Biochemist: How does a small binder hold a surface where greasy side chains, a tryptophan among them, sit right beside both acidic and basic ones? Grease wants to be covered, but each buried charge wants a partner. The target is an acylphosphatase from the PVC group of bacteria, and the binder is a nanobody. Every structure and every verdict here comes from a structure prediction model's confidence in the interface; nothing has been measured in a lab.
Target sequence: MDLRRMTVFFSGRVQGVGFRYTAEALAERFRVTGFVRNLPDGRVELVAEGPEPELLSFLRAIESSRLGRYIQGKEVIWGPSTGEFSHFTIRYDTG
Starting nanobody: QVQLQESGGGLVQAGGSLRLSCTVSGRTSNTIAMGWFRQAAGKGREFVAAMFVNNGRTYHTDSVKGRFTISKDSAKNTMYLQMNSLKPEDTAVYYCAHQARDDSSSYYGYKINWGQGTQVTVSS

Computed backbone of the complex, before any changes:
């Protein structure tokens, strides 16, 4: 089982709609760690590490949730897991 | 399937600049994104910057925002990373990365191809 990292940039009307809260709640259903945050340009960045099937299922759960109607696009960058996260959290812009 | 050749690494003093190049050859029709990762000694390979083919959008990790700029010259099939205001913590092997739709794998839908890497060393 290979641990992977996905960095996802969601675009659309994704801020101010409970995106980060919903993503954090959904993450508890999967073997994933990482964070989600708003970007200054109006997008949402989500970074997640875990087994790739879990990551894909987590991503699908986000898109199938009430958030799906607000997502106009996404870009995914895949890479190796770093193991730097112990849980999935919300981060804020200034961090 | 694709070949990636990095160049432009070297030794530079803190505050200095370098421009990395990645020349891409081979099949590129299924490309999703091109980008840069780096690996410092004793650490995992981490994301630095990427550019998406479909819309030209670029992304940079927080620690390099405002200092690094990813760009491309499509006529030369070359992607660049302009690195300004370099810091000792930027010291790493920098890898060009090619992310493509994986026609041979139904489980993942993508694959990543890596260059050989180019060393960047920033002295204080």
């Amino acid at each position: 089982m290979d641990l992977r990292r996905m960095t996802v940039f969601f675009s659309g009307r994704v801020q101010g709609v409970g995106f980060r809260y919903t993503a954090e709640a959904l993450a508890e259903r999967f073997r994933v760690t990482g964070f989600v945050r708003n970007l200054p340009d109006g997008r949402v960045e989500l970074v997640a590490e875990g087994p790739e099937p879990e990551l894909l299922s987590f991503l699908r759960a986000i898109e199938s949730s009430r958030l799906g109607r607000y997502i106009q696009g996404k870009e995914v960058i895949w890479g190796p897991s770093t193991g730097e996260f112990s849980h999935f959290t919300i981060r804020y812009d200034t961090g | 399937q694709v070949q990636l050749q990095e160049s432009g690494g070297g030794l530079v003093q803190a505050g200095g600049s370098l421009r990395l190049s990645c020349t891409v050859s081979g099949r590129t029709s299924n490309t999703i994104a091109m980008g840069w990762f780096r690996q410092a000694a004793g650490k995992g390979r981490e994301f630095v910057a990427a550019m998406f083919v479909n819309n030209g959008r670029t992304y940079h990790t927080d620690s390099v925002k405002g200092r690094f700029t990813i760009s491309k010259d499509s006529a030369k099939n070359t992607m660049y990373l302009q690195m300004n205001s370099l810091k000792p913590e930027d010291t790493a092997v920098y890898y060009c990365a090619h992310q493509a739709r994986d026609d041979s794998s139904s489980y993942y839908g993508y694959k990543i191809n890596w260059g050989q890497g180019t060393q960047v060393t920033v002295s204080s």
Which parts of the two chains meet?

Structural biologist: On the target, mostly the strand E75 to P80, with R37 and R43 on neighbouring strands and E52 and L56 on a helix. On the nanobody, CDR2 lies along E75, V76 and I77, while CDR3 covers W78. Framework residues help: F37 and F47 pack on I77, and D62 forms a salt bridge with the target's R37.

Biochemist: The first candidate carries N55R+Y108W+Y110F. What do the old residues do?

Structural biologist: N55, in CDR2, hydrogen-bonds to E75. In CDR3, Y110 packs on E52 and W78, while Y108 only grazes L56. With all three swaps, predicted binding is reduced, and the starting design stays the best so far. The model finds no placement it trusts, so there are no new contacts to interpret. An arginine facing E75 looks reasonable on charge alone, and the trial can't say which swap does the harm.

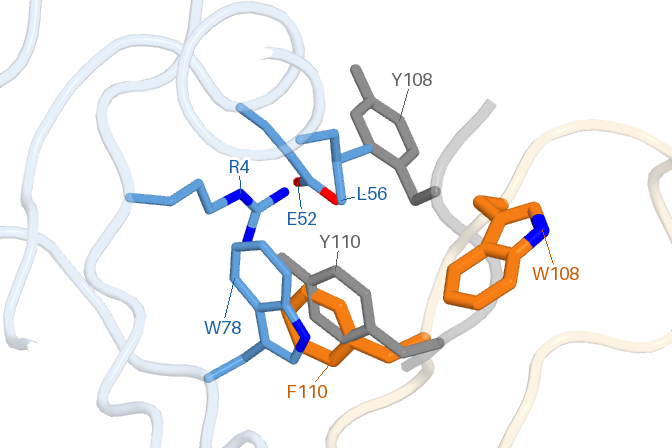
Close-up of Y108W and Y110F laid onto the earlier design's pose, with old side chains in gray, new ones in orange and the target's R4, E52, L56 and W78 in blue. Each close-up shows one of several predicted models, with close polar atoms joined by dashes; the description keeps to bonds found in a majority of the models.

Biochemist: Next, F52M+Y108R+Y110R, again on the starting design. That puts two positive charges in CDR3, near E52.

Structural biologist: It also changes F52, the CDR2 ring that packs on E75, V76 and I77. Y108 and Y110 have the contacts I just described. Predicted binding is reduced here too, without a trustworthy pose, so the candidate is dropped. One likely factor is that aromatic surface is given up in both loops, though the three swaps can't be separated.

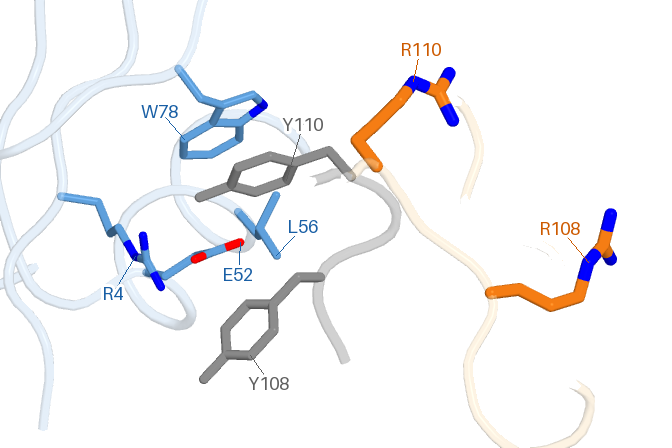
Close-up of Y108R and Y110R laid onto the earlier design's pose, near the target's R4, E52, L56 and W78.

Biochemist: Now a single swap in CDR1, A33L. Does A33 touch anything?

Structural biologist: Nothing steadily. With leucine there, predicted binding is strongly improved, and A33L is carried forward. L33 now packs on I77, while neighbouring A50 loses most of its own contact with that residue. The probable gain is a larger apolar side chain covering an apolar target residue.

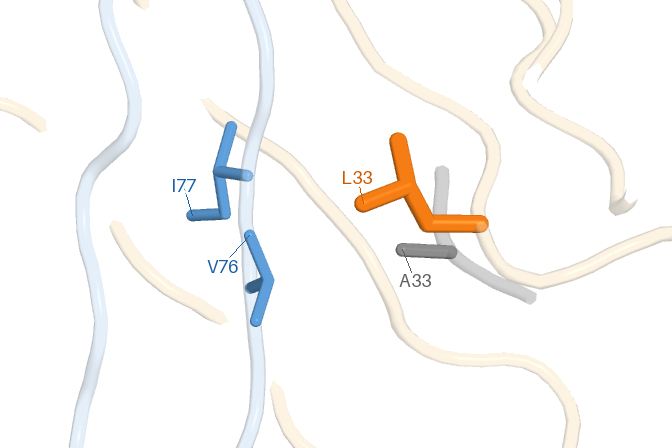
Close-up of A33L beside the target's V76 and I77.

Biochemist: On that new background, take Q99G+Y110H+I112Y, all in CDR3.

Structural biologist: All three old residues pack on W78. Q99 also hydrogen-bonds to the backbone of W78, and Y110 reaches E52 as well. Predicted binding is strongly reduced, and the best design so far stands. No confident pose emerges. Glycine has no side chain to replace what Q99 offers, which may be part of the reason, but the other two swaps are mixed in.

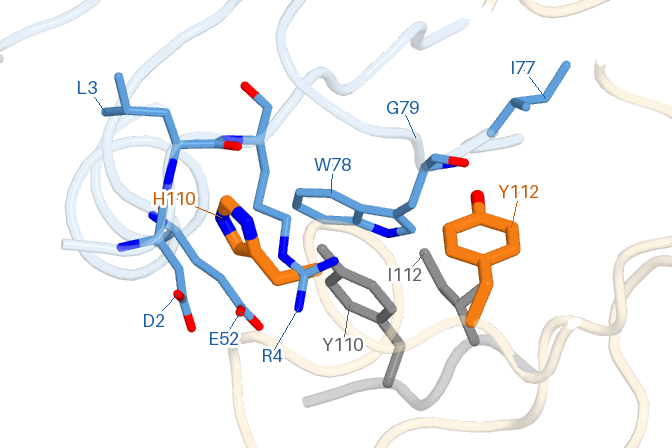
Close-up of Y110H and I112Y laid onto the earlier design's pose, with the target's D2, L3, R4, E52, I77, W78 and G79.

Biochemist: Then A50Y+R57Y+Y107I. I'd want to know what R57 is doing, with a basic residue so close on the target.

Structural biologist: It is near the target's R43, an unfavorable pairing, but in the best design so far it also packs on E75 and forms a salt bridge with it. A50 lightly touches I77, and Y107 lightly touches R60. Together the swaps leave predicted binding strongly reduced, so none is kept. The model can't place this candidate with confidence. Losing the salt bridge could hurt, as could the bulk at position 50; this trial doesn't separate them.

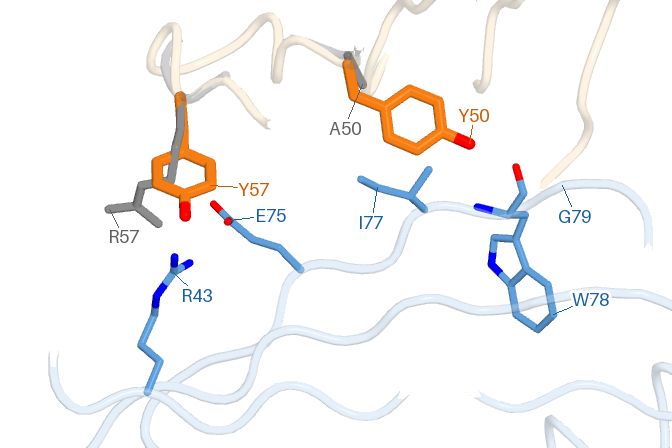
Close-up of A50Y and R57Y laid onto the earlier design's pose, around the target's R43, E75, I77, W78 and G79.

Biochemist: The next candidate is L33N+F52Y+Y59F. Two of those only add or remove a hydroxyl.

Structural biologist: The third replaces L33, which packs on I77, with a polar residue. F52 packs on E75 and I77. Y59 packs on F9, R43 and I77, and hydrogen-bonds to R43 and E75. Predicted binding is strongly reduced, and the best design so far is unchanged. Again there is no reliable pose. Phenylalanine at 59 can't make the hydrogen bonds of tyrosine's hydroxyl, and asparagine at 33 is a poor match for I77; either could contribute.

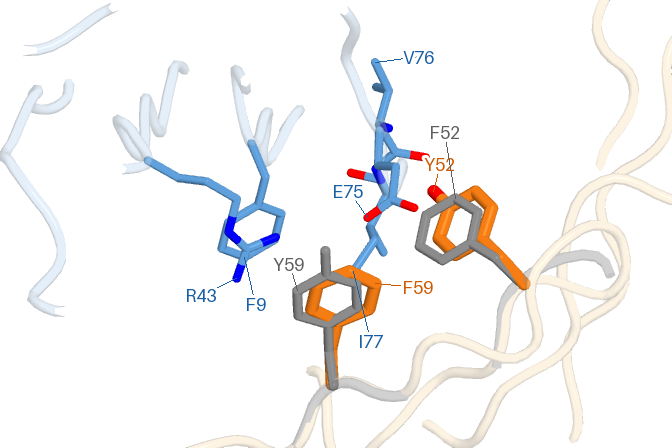
Close-up of F52Y and Y59F laid onto the earlier design's pose, with the target's F9, R43, E75, V76 and I77.

Biochemist: What about A50W alone? It would offer far more surface to I77.

Structural biologist: A50 makes only slight contact there. By itself, the swap leaves predicted binding strongly reduced, and A50 stays. The complex is no longer placed confidently. My inference is size: a small residue fits between the binder and I77, and an indole probably doesn't.

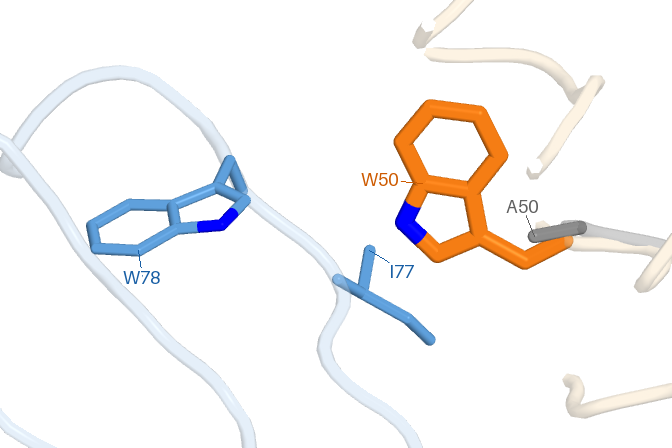
Close-up of A50W laid onto the earlier design's pose, next to the target's I77 and W78.

Biochemist: Another single swap, N55E. It is close to the old residue in size, but it carries a negative charge.

Structural biologist: And N55 hydrogen-bonds to E75, which is also acidic. Predicted binding is strongly reduced, so N55 remains. No pose is convincing. Repulsion between two acids is the simplest explanation.

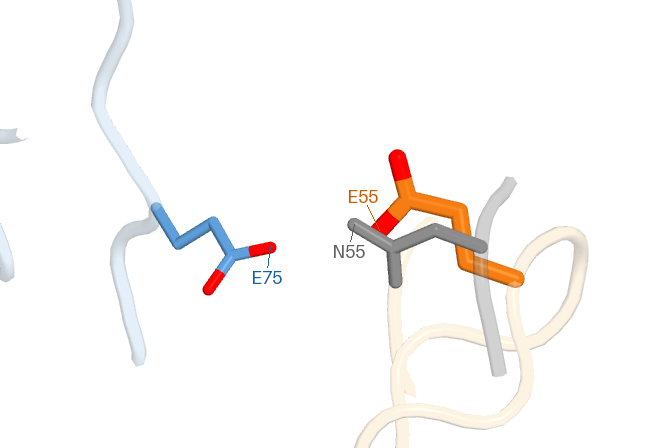
Close-up of N55E laid onto the earlier design's pose, facing the target's E75.

Biochemist: Now N55T+R57N+Y110V, which touches both CDR2 and CDR3.

Structural biologist: N55 has its hydrogen bond to E75. R57 has its salt bridge to E75 and its awkward closeness to R43. Y110 packs on E52 and W78. With the three swaps, predicted binding is improved, and all are carried forward. T55 keeps a hydrogen bond to E75, N57 hydrogen-bonds to E75 and packs on it, and V110 still packs on W78 but leaves E52. Perhaps removing the positive charge near R43 helps, though the gain belongs to the set.

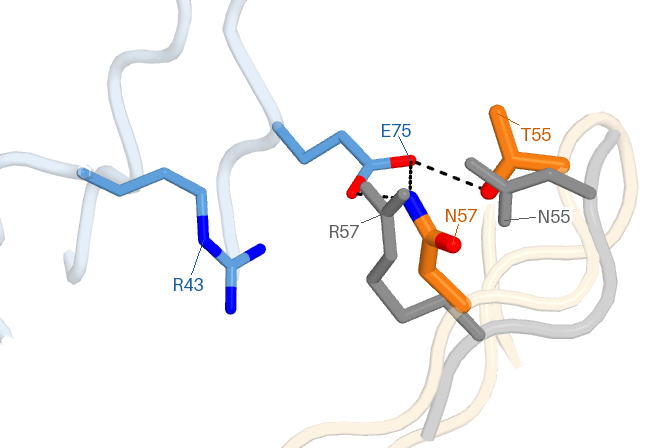
Close-up of N55T and R57N beside the target's R43 and E75.

Biochemist: From there, Y59E+S106H+I112N. An acid at 59 might suit R43.

Structural biologist: It would also sit near E75. Y59 currently packs on F9, R43 and E75 and hydrogen-bonds to the latter two; S106 grazes E52; I112 packs on W78. Predicted binding is strongly reduced, and the best design so far holds. The pose shifts. E59 does gain a salt bridge with R43, but it lies close to the like charge of E75. H106 has no steady contact, and N112 only skims W78. A plausible cost is that charge clash, along with the lost apolar cover on W78.

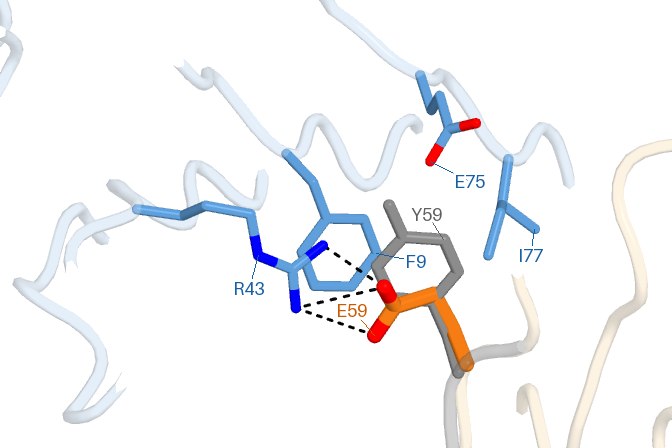
Close-up of Y59E among the target's F9, R43, E75 and I77.

Biochemist: Q99I tests one position in CDR3. Isoleucine could still pack on a tryptophan.

Structural biologist: Q99 does that and also hydrogen-bonds to the W78 backbone. With isoleucine, predicted binding is strongly reduced, and Q99 stays. The model offers no dependable pose. Isoleucine's side chain can't hydrogen-bond, so the lost polar contact is the likely culprit.

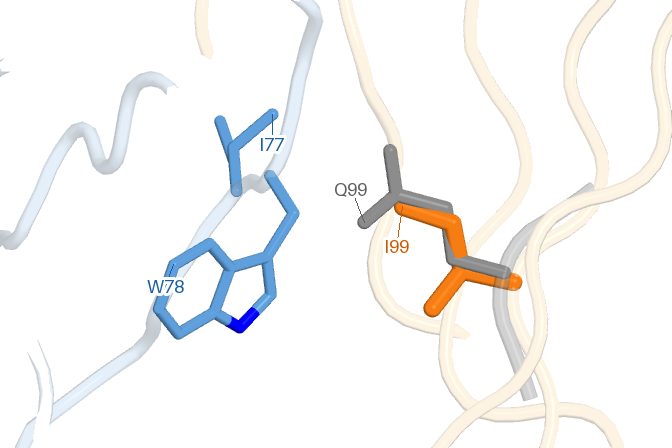
Close-up of Q99I laid onto the earlier design's pose, beside the target's I77 and W78.

Biochemist: Next, F52K+Y108D+I112N.

Structural biologist: Those three cover apolar ground: F52 on V76 and I77 as well as E75, Y108 on L56, and I112 on W78. Predicted binding is strongly reduced, and none of the swaps is adopted. The candidate has no confident placement. Charged or polar groups replacing apolar cover is a reasonable explanation for the set as a whole.

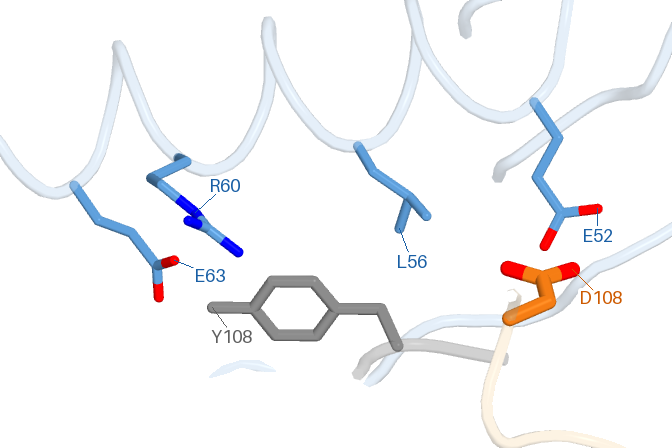
Close-up of Y108D laid onto the earlier design's pose, near the target's E52, L56, R60 and E63.

Biochemist: Y108 again, but alone and to an apolar residue: Y108M.

Structural biologist: The tyrosine packs on L56. Predicted binding is improved with methionine, and Y108M joins the best design so far. M108 packs on W78 instead of L56. Its flexible, apolar side chain probably suits the tryptophan.

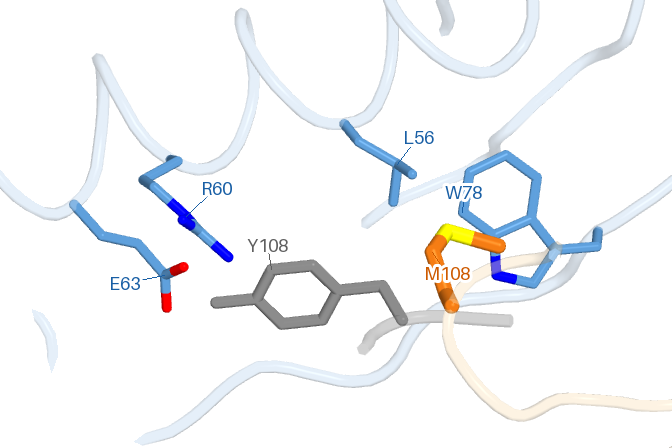
Close-up of Y108M with the target's L56, R60, E63 and W78.

Biochemist: F52L, then, as a single swap. It stays apolar but loses the ring.

Structural biologist: F52 still packs on E75, V76 and I77. Predicted binding is strongly reduced, and F52 is kept. There is no confident pose to read. Since leucine is also greasy, the missing aromatic surface is the natural suspect.

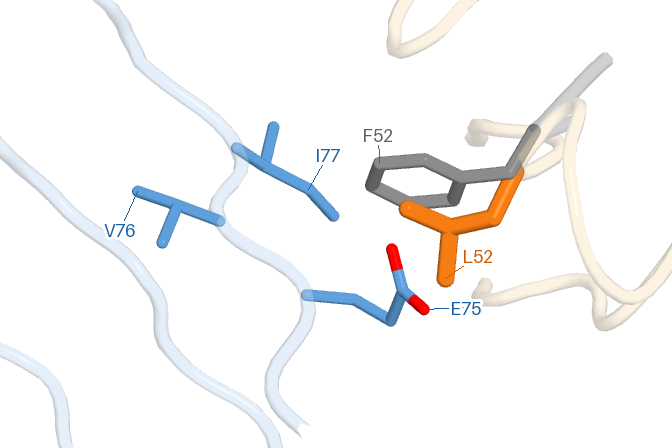
Close-up of F52L near the target's E75, V76 and I77.

Biochemist: Now T55K+S106Y+V110L. A lysine near E75 sounds attractive.

Structural biologist: T55 hydrogen-bonds to E75, S106 brushes E52, and V110 packs on W78. Predicted binding is strongly reduced, so the best design so far is retained. The nanobody lands in a different pose: K55 forms salt bridges with E24 and E28 instead, L110 packs on A25 and L26, and Y106 grazes R60. Lysine may be drawn to that other acidic patch, but the shared change of pose hides each swap's effect.

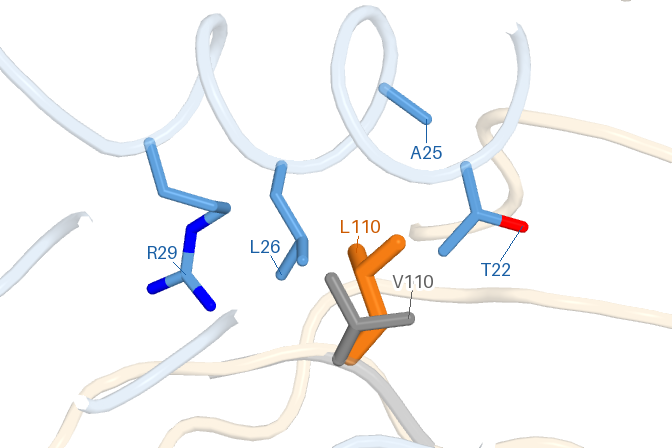
Close-up of V110L in the new pose, with the old binder laid onto it and the target's T22, A25, L26 and R29.

Biochemist: V110Y puts the starting tyrosine back at that position, with everything else left alone.

Structural biologist: V110 packs on W78. Predicted binding is reduced, and valine stays. Y110 packs on W78 too, so the listed contacts don't explain the drop.

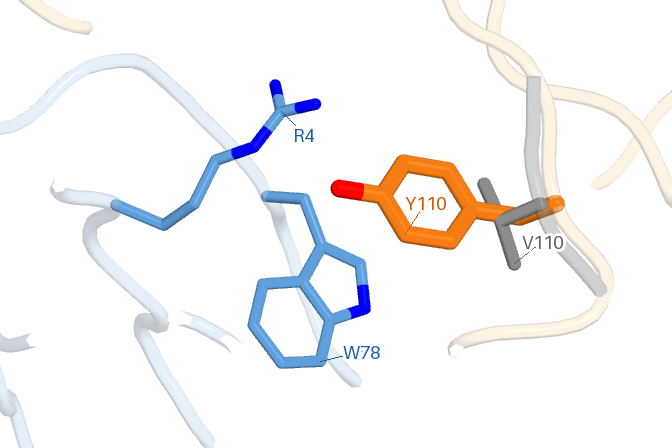
Close-up of V110Y beside the target's R4 and W78.

Biochemist: And L33W+Y59L+Y107H?

Structural biologist: L33 packs on I77. Y59 packs on F9, R43, E75 and I77 and hydrogen-bonds to R43 and E75. Y107 packs on E52. Predicted binding is strongly reduced, and the best design so far keeps its place. W33 still packs on I77 and gains a hydrogen bond to the backbone of V76. L59 keeps only F9 and I77, and H107 has no steady contact. Elsewhere, V110 gains packing on E52 and backbone hydrogen bonds to R4 and E52, but Q99 and M108 both lose W78. Leucine's inability to hydrogen-bond at 59 probably matters, though the swaps can't be told apart.

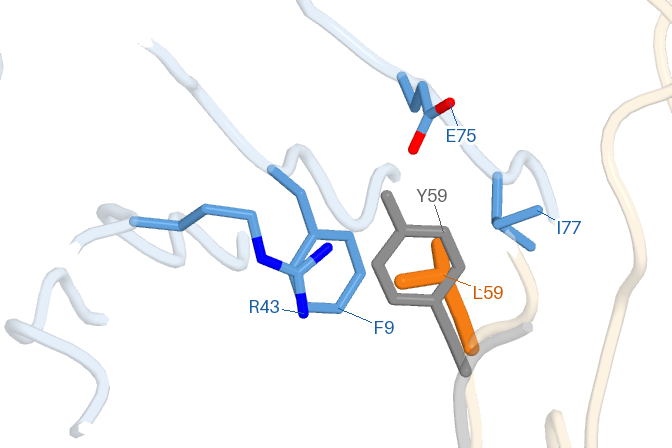
Close-up of Y59L with the target's F9, R43, E75 and I77.

Biochemist: So which design comes out on top?

Structural biologist: The one with A33L, N55T, R57N, Y108M and Y110V. Its predicted binding is strongly improved over the starting design, with a confident predicted interface.
Best design overall: QVQLQESGGGLVQAGGSLRLSCTVSGRTSNTILMGWFRQAAGKGREFVAAMFVNTGNTYHTDSVKGRFTISKDSAKNTMYLQMNSLKPEDTAVYYCAHQARDDSSSYMGVKINWGQGTQVTVSS

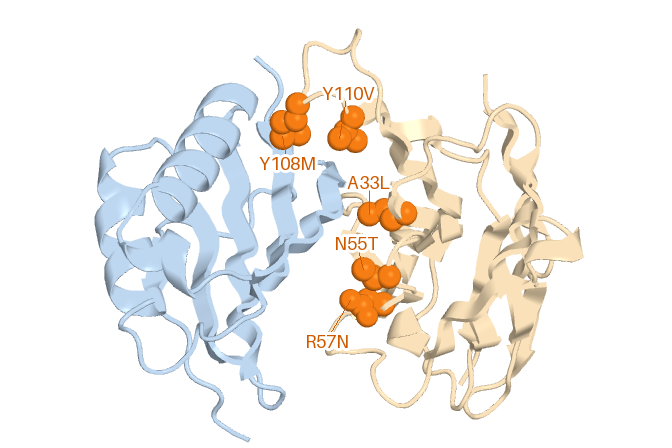
The whole complex, with the target in pale blue, the nanobody in pale orange and the side chains that differ from the start as orange spheres.

Biochemist: What does this target want from a binder?

Structural biologist: The predictions favor apolar cover over I77 and W78, with polar, uncharged groups at E75. Against I77, they favor leucine at 33, a small residue at 50 and phenylalanine at 52. Tryptophan at 50 and leucine at 52 each fail alone.

Biochemist: And around the charges?

Structural biologist: At 55, an uncharged hydrogen-bonding residue suits E75. Glutamate fails alone, while arginine and lysine appear only in losing groups. Asparagine at 57 belongs to a winning group, so its own share is unknown. Tyrosine at 59 bridges R43 and E75; phenylalanine, glutamate and leucine there all lose, but always in company. D62 pairs with R37 and was never varied.

Biochemist: That leaves W78.

Structural biologist: Keep Q99 for its hydrogen bond to the backbone, since isoleucine fails alone. Methionine at 108 and valine at 110 are each favored over tyrosine in single swaps. Isoleucine at 112 packs well, and its replacements lose only in mixed sets. The main things to avoid are bulk at 50, an acid facing E75, and giving up the ring at 52 or the polar side chain at 99.